# Mutating a minibinder against a Leptolyngbyales response regulator

The starting design was a helical minibinder of 82 residues with no reliable placement on its target, a response regulator from Leptolyngbyales (possibly a single domain of it).

Target sequence: MNREDAVLQSSAQGLVLSAEVNIAEVNIIDGQPLILTVDDQDDNRMLSALILEGLGCSYISACDGETALELSRFYQPALILLDITLPHLSGVEVLQKLRQNPETSKIPIIAVTAMAMAGDRERLLAVGFDDYVSKPYTIEELEARIQHNLNSSSAPALC

Starting design: SLEEEREERRIRRIINGSLKLIDDIIEKLKELPDKEKAEEYYKEVEEIYEELIEKMNDPGATLEDFFELYIKLILIEIRLEQ

Predicted starting complex, target first:
């Protein structure tokens, strides 16, 4: 199944994606939790995609915050990996919009940040992120954060 | 086997991504005003590139080996953006 087929099948579930949706990559595996990754840099999206493929997870990647909002509503991911430094609509702004919408307000959101300084964790959690990870992350680091946050929701365990 | 073919595709993908990232970093280093700092980064990238070539020629190299190199390149890119 190619990327276009996956998107079209999902839209048949009663939701229509806008024409401006910028999906970078899609990998849907039946019965696996769907992870949405959001990062404007190709290199970071490739890192997460390869890790998630190796873990056997379903994933969709978005290049910008507005696409992330549309995909979150449409696909209802089990978890979002959200880069805090995005052009235009920042990761904190994306978080705020997701929390304001009842359809997406309960989705676990892991902040992805370039450097964790003293107090950054507390600040990220205070604004509403459920967890954080420093980039670049290792396979072990990403898996642990995903599993921890999937266990705190009703989504199935990490594949 | 199909499993080996899938791993080969992932390895090829990360090798190609690493080479592209190396090119991108080198272009950024040309624009860095601090020439001594740029030279330090250039040496670091050169060592990673040499290791990448070595792993490409190593039949025992694993996907994890290429992940390590790719992660090092992303870390350099992050430091350059600061």
């Amino acid at each position: 199944m190619n990327r276009e087929d996956a998107v079209l099948q999902s839209s048949a579930q009663g939701l229509v994606l806008s024409a401006e949706v910028n999906i970078a990559e899609v990998n849907i595996i039946d019965g696996q939790p769907l992870i949405l990754t959001v990062d404007d840099q190709d290199d970071n999206r490739m890192l997460s995609a390869l890790i998630l493929e190796g873990l056997g997870c379903s994933y969709i990647s978005a290049c910008d915050g507005e696409t992330a909002l549309e995909l979150s509503r449409f696909y209802q991911p089990a978890l979002i990996l959200l880069d805090i430094t995005l052009p235009h609509l920042s990761g904190v702004e994306v978080l705020q919009k997701l929390r304001q919408n009842p359809e997406t307000s309960k989705i676990p959101i892991i902040a992805v940040t370039a450097m964790a300084m003293a107090g950054d964790r507390e600040r990220l959690l205070a604004v509403g992120f459920d967890d954080y990870v420093s980039k670049p992350y290792t396979i072990e680091e990403l898996e642990a954060r995903i599993q921890h946050n999937l266990n705190s929701s009703s989504a199935p365990a990490l594949c | 086997s199909l499993e080996e073919e899938r791993e080969e595709r992932r390895i090829r993908r990360i090798i190609n991504g690493s080479l592209k990232l190396i090119d991108d970093i080198i272009e950024k280093l040309k624009e860095l005003p601090d020439k001594e700092k740029a030279e330090e980064y250039y040496k670091e990238v050169e060592e990673i590139y040499e290791e990448l070539i070595e792993k490409m020629n190593d039949p025992g190299a694993t996907l994890e080996d290429f992940f390590e190199l790719y992660i090092k390149l992303i870390l350099i890119e992050i430091r350059l953006e600061q």

All structures and effects on binding were computed, and none was tested experimentally. Each design introduced mutations into the incumbent, the best binder up to that point.

## Design 1: I78Q/E81S

I78Q/E81S, near the end of helix 3, reduced predicted binding. The mutations replaced a hydrophobic side chain and an acidic one with neutral polar groups. Neither this design nor the starting one could be placed with confidence, so contacts could not explain the loss. The starting design remained the incumbent.

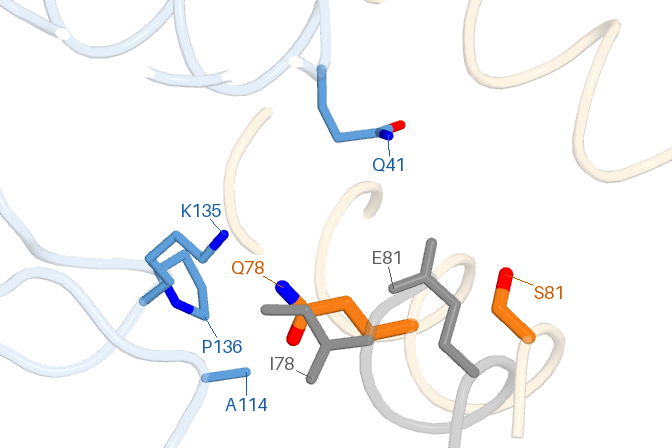
I78Q/E81S near target Gln41, Ala114, Lys135 and Pro136, with old side chains in gray, new ones in orange and target residues in blue. These views use one predicted model apiece and draw its polar contacts as dashes; the text counts only contacts that most of the models share.

## Design 2: I14L/E77K

I14L/E77K brought a predicted gain and became the incumbent. The binder now had a defined position on the target. Leu14 in helix 1 rested against target Leu50, while Lys77 in helix 3 formed a hydrogen bond to target Gln41 and a salt bridge with target Asp43. The old glutamate might have been repelled by that aspartate, although neither mutation was tested alone.

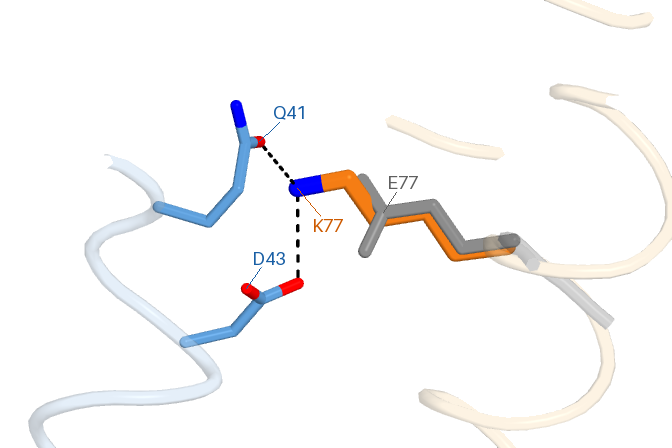
E77K with target Gln41 and Asp43.

## Design 3: R13V/I71L

With R13V/I71L, the design was much less likely to bind, by the model, and was dropped. In the incumbent, Arg13 of helix 1 paired with target Glu25 and lay against target Leu50, and Ile71 of helix 3 met target Leu47 and Pro136. The mutant had no dependable placement. Valine could not supply a salt bridge, and leucine branches differently from isoleucine, so either change could have contributed.

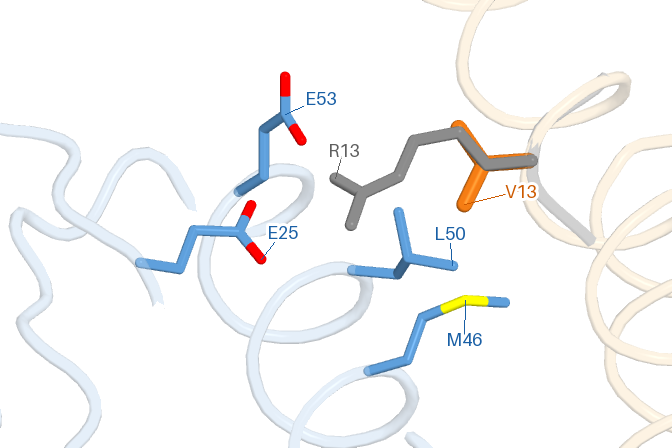
R13V, laid onto the earlier design's pose, with target Glu25, Met46, Leu50 and Glu53.

## Design 4: R10L/R13M

R10L/R13M in helix 1 caused a large predicted loss, leaving the incumbent in place. Binder Arg10 had contacted target Leu50 and Glu53, and binder Arg13 had bridged to target Glu25. Without them, no clear binding mode emerged. Hydrophobic replacements might suit the leucine, but probably made poor partners for the glutamates.

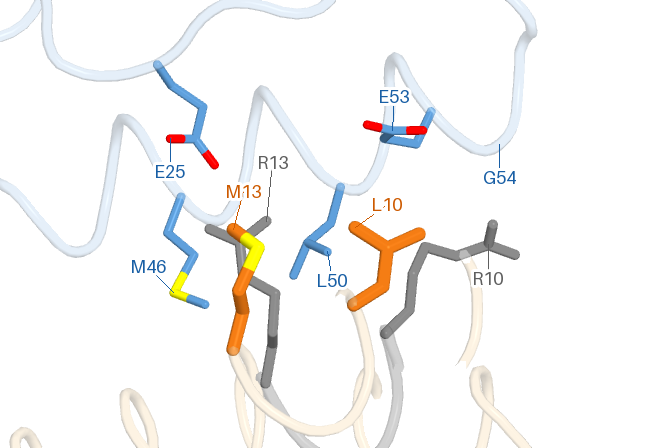
R10L/R13M beside target Glu25, Met46, Leu50, Glu53 and Gly54.

## Design 5: R10K

R10K sharply reduced predicted binding and was not kept. Where the arginine had lain against target Leu50 and Glu53, the lysine design could no longer be positioned reliably. Positive charge alone was therefore insufficient here. Arginine's longer reach and flat guanidinium group, with its several hydrogen-bond donors, may have mattered.

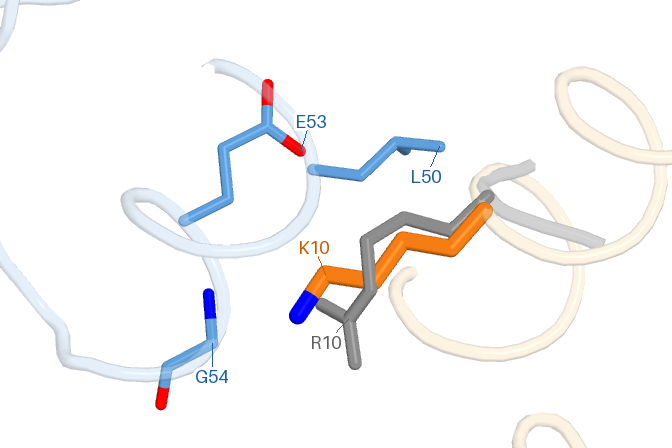
R10K near target Leu50, Glu53 and Gly54.

## Design 6: Y70F

The Y70F design was expected to be a stronger binder and took over as incumbent. Tyr70 in helix 3 had touched target Asp43, Met46 and Leu47 and formed a hydrogen bond to the backbone of that aspartate. Phenylalanine kept the same neighbors without the bond. Perhaps the bond had not repaid the cost of drawing a hydroxyl out of water into a partly hydrophobic site.

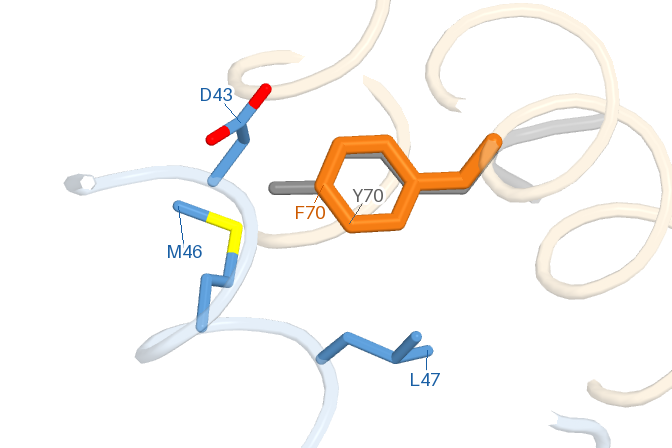
Y70F with target Asp43, Met46 and Leu47.

## Design 7: F67Y/I74E

A large predicted loss followed F67Y/I74E in helix 3, and the incumbent stood. Binder Phe67 had nestled among target Leu47, Leu50, Ile51 and Ile139, while binder Ile74 had met target Asp43, Leu47 and Pro136. The mutant's placement was uncertain. A hydroxyl in a hydrophobic patch and a carboxylate beside an aspartate were both plausible causes.

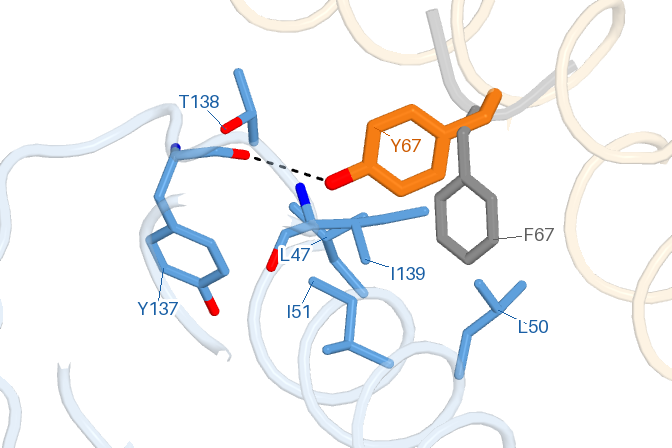
F67Y among target Leu47, Leu50, Ile51, Tyr137, Thr138 and Ile139.

## Design 8: R10F/R13K

R10F/R13K was expected to give a much weaker binder and was set aside. In the incumbent, Arg10 donated a hydrogen bond to the backbone of target Leu50, and Arg13 paired with target Glu25. No convincing arrangement survived the mutations. A phenylalanine side chain could not make that hydrogen bond, which may explain part of the loss, but the lysine's share was unknown.

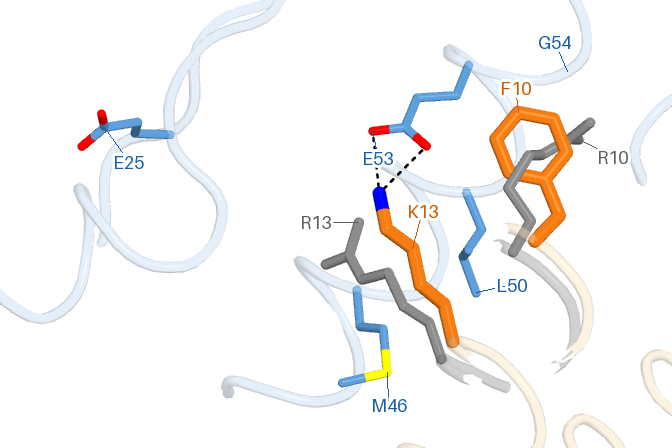
R10F/R13K with target Glu25, Met46, Leu50, Glu53 and Gly54.

## Design 9: L75N/K77F

Predicted binding was greatly reduced by L75N/K77F in helix 3, so neither mutation was retained. Binder Leu75 had leaned on target Pro136, and binder Lys77 had engaged target Gln41 and Asp43. The new design lacked a well-defined position. It probably mismatched both sites, offering a polar amide to proline and a nonpolar ring to two polar partners.

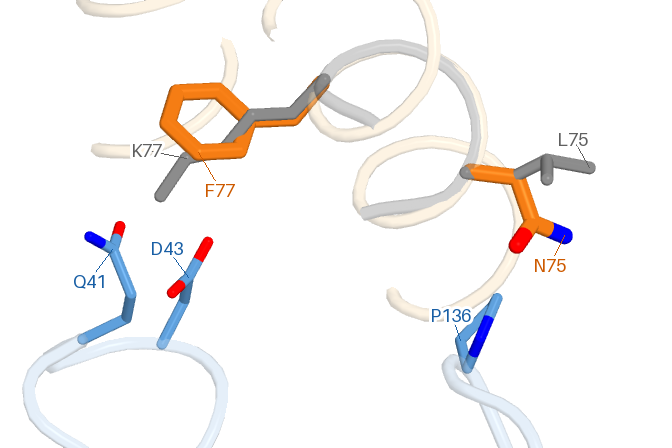
L75N/K77F, laid onto the earlier design's pose, with target Gln41, Asp43 and Pro136.

## Design 10: R9K/G17I

By the model, R9K/G17I in helix 1 made the design far less likely to bind, and the incumbent held. Binder Arg9 had formed a salt bridge with target Glu53, and binder Gly17 had only grazed target Met46. The mutant could not be placed reliably. Isoleucine may have crowded a close approach that glycine allowed, or lysine may have reached the glutamate less well.

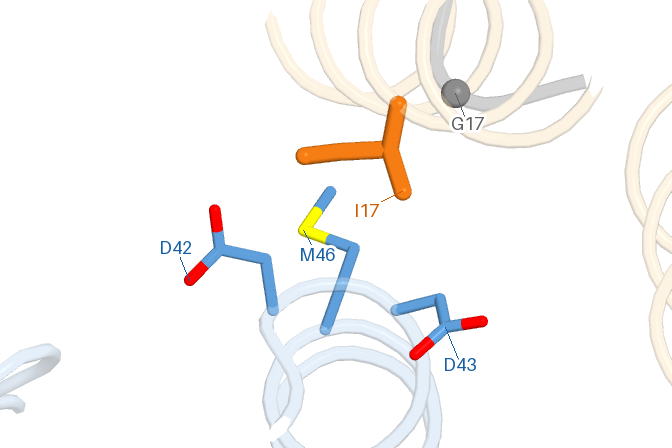
G17I near target Asp42, Asp43 and Met46.

## Design 11: D24R/R79K

D24R/R79K improved predicted binding, and both mutations were carried forward. Asp24 in helix 1 had made no consistent target contact, whereas Arg24 formed a salt bridge with target Asp42, as did the unchanged binder Lys20. Position 79 in helix 3 had no steady partner before or after. The charge reversal beside an acidic patch was thus the likelier cause, though it was not isolated.

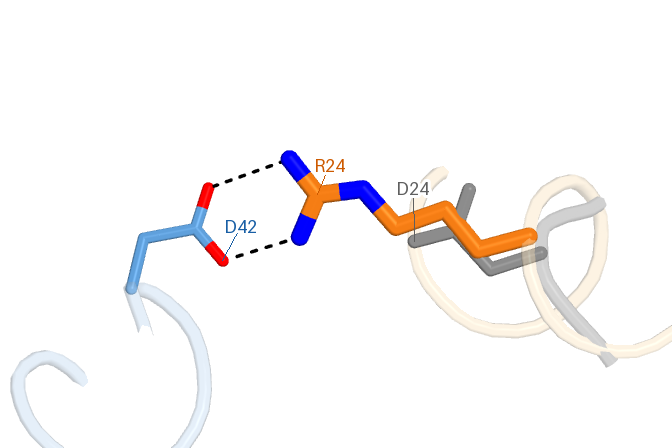
D24R with target Asp42.

## Design 12: R10D/R24K

R10D/R24K gave a predicted loss and was discarded. Binder Asp10 still touched target Leu50, but lost arginine's hydrogen bond to its backbone and brought a negative charge near target Glu53. Binder Lys24 kept the bridge to target Asp42, and binder Ile74 picked up contact with target Asp43, leaving position 10 as the main suspect. Unlike earlier Arg10 mutants, this one stayed in place, possibly supported by the incumbent's added salt bridges.

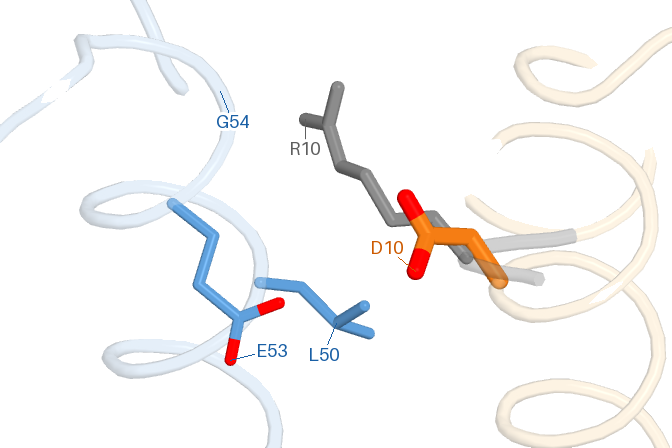
R10D beside target Leu50, Glu53 and Gly54.

## Design 13: I74L/L75A

With I74L/L75A in helix 3, the design was more likely to bind, by the model, and became the incumbent. Binder Leu74 retained isoleucine's contacts with target Leu47 and Pro136 and also reached target Asp43. The smaller binder Ala75 still met that proline. Elsewhere, binder Arg24 gained a salt bridge to target Asp43, while binder Leu21 lost touch with it. Together the mutations may have let the helices settle into a better fit.

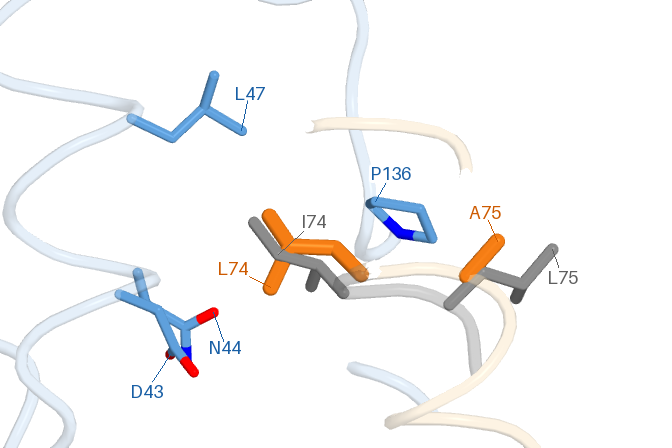
I74L/L75A with target Asp43, Asn44, Leu47 and Pro136.

## Design 14: R6K

R6K left predicted binding essentially unchanged and was not adopted. Neither arginine nor lysine at this helix 1 position engaged the target consistently, which probably explained why a swap so costly at position 10 was tolerated here.

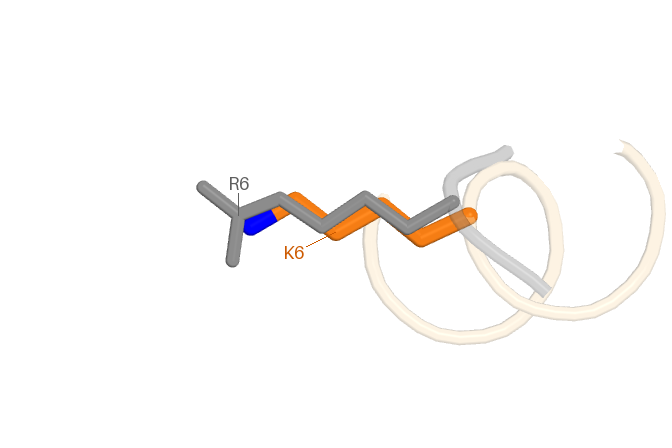
R6K, with no target residue close enough to be drawn.

## Design 15: F67L/F70Y

The F67L/F70Y design was expected to be a weaker binder, and the incumbent stayed. Binder Leu67 kept target Leu47 and Ile139 as neighbors but lost phenylalanine's contacts with target Leu50 and Ile51. Binder Tyr70 restored the hydrogen bond to the backbone of target Asp43. Binder Leu21 also regained that aspartate, while binder Arg13 lost contact with target Leu50. Thinner hydrophobic coverage and the return of the hydroxyl removed in design 6 could both have contributed.

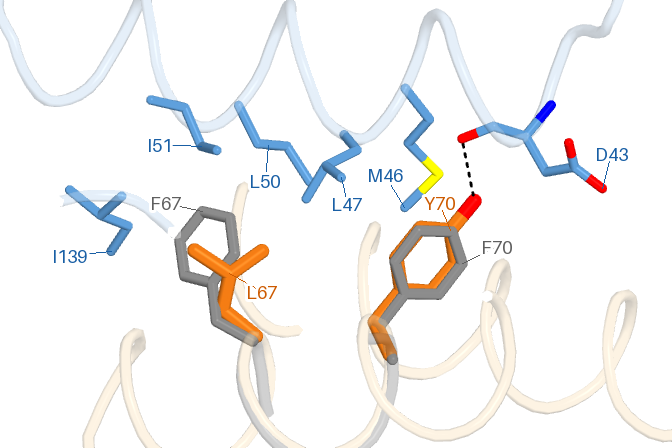
F67L/F70Y among target Asp43, Met46, Leu47, Leu50, Ile51 and Ile139.

## The final design: I14L/D24R/Y70F/I74L/L75A/E77K/R79K

Design 13 was the best overall, combining the mutations of designs 2, 6, 11 and 13. It showed a large predicted gain over the start, with a confidently modeled interface along helices 1 and 3.

Final sequence: SLEEEREERRIRRLINGSLKLIDRIIEKLKELPDKEKAEEYYKEVEEIYEELIEKMNDPGATLEDFFELFIKLLAIKIKLEQ

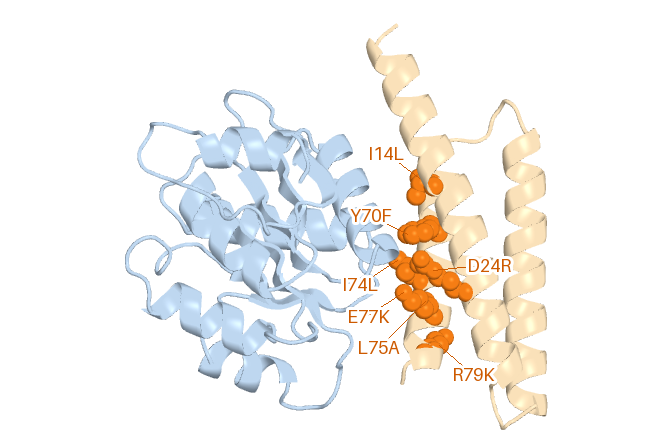
The whole final complex, with the target in pale blue, the binder in pale orange and side chains that differ from the start as orange spheres.

## What this target wanted from a binder

The predictions favored a hydrophobic center flanked by positive charges. Binder Phe67, Phe70, Ile71 and Leu74 surrounded target Leu47, with phenylalanine preferred at 70 and probably at 67. Binder Leu14 covered target Leu50, and binder Ala75 and Ile78 met target Pro136, where a small side chain sufficed at 75.

On one flank, binder Arg9, Arg10 and Arg13 faced target Glu53 and Glu25, with the clearest case for arginine at position 10. On the other, binder Lys20, Arg24 and Lys77 complemented target Asp42 and Asp43.

The predictions disfavored replacing Arg10, even with lysine. Paired mutations also argued, less directly, against replacing binder Arg13, adding polar groups to the hydrophobic center, placing acids near the target's carboxylates or putting bulk at binder Gly17.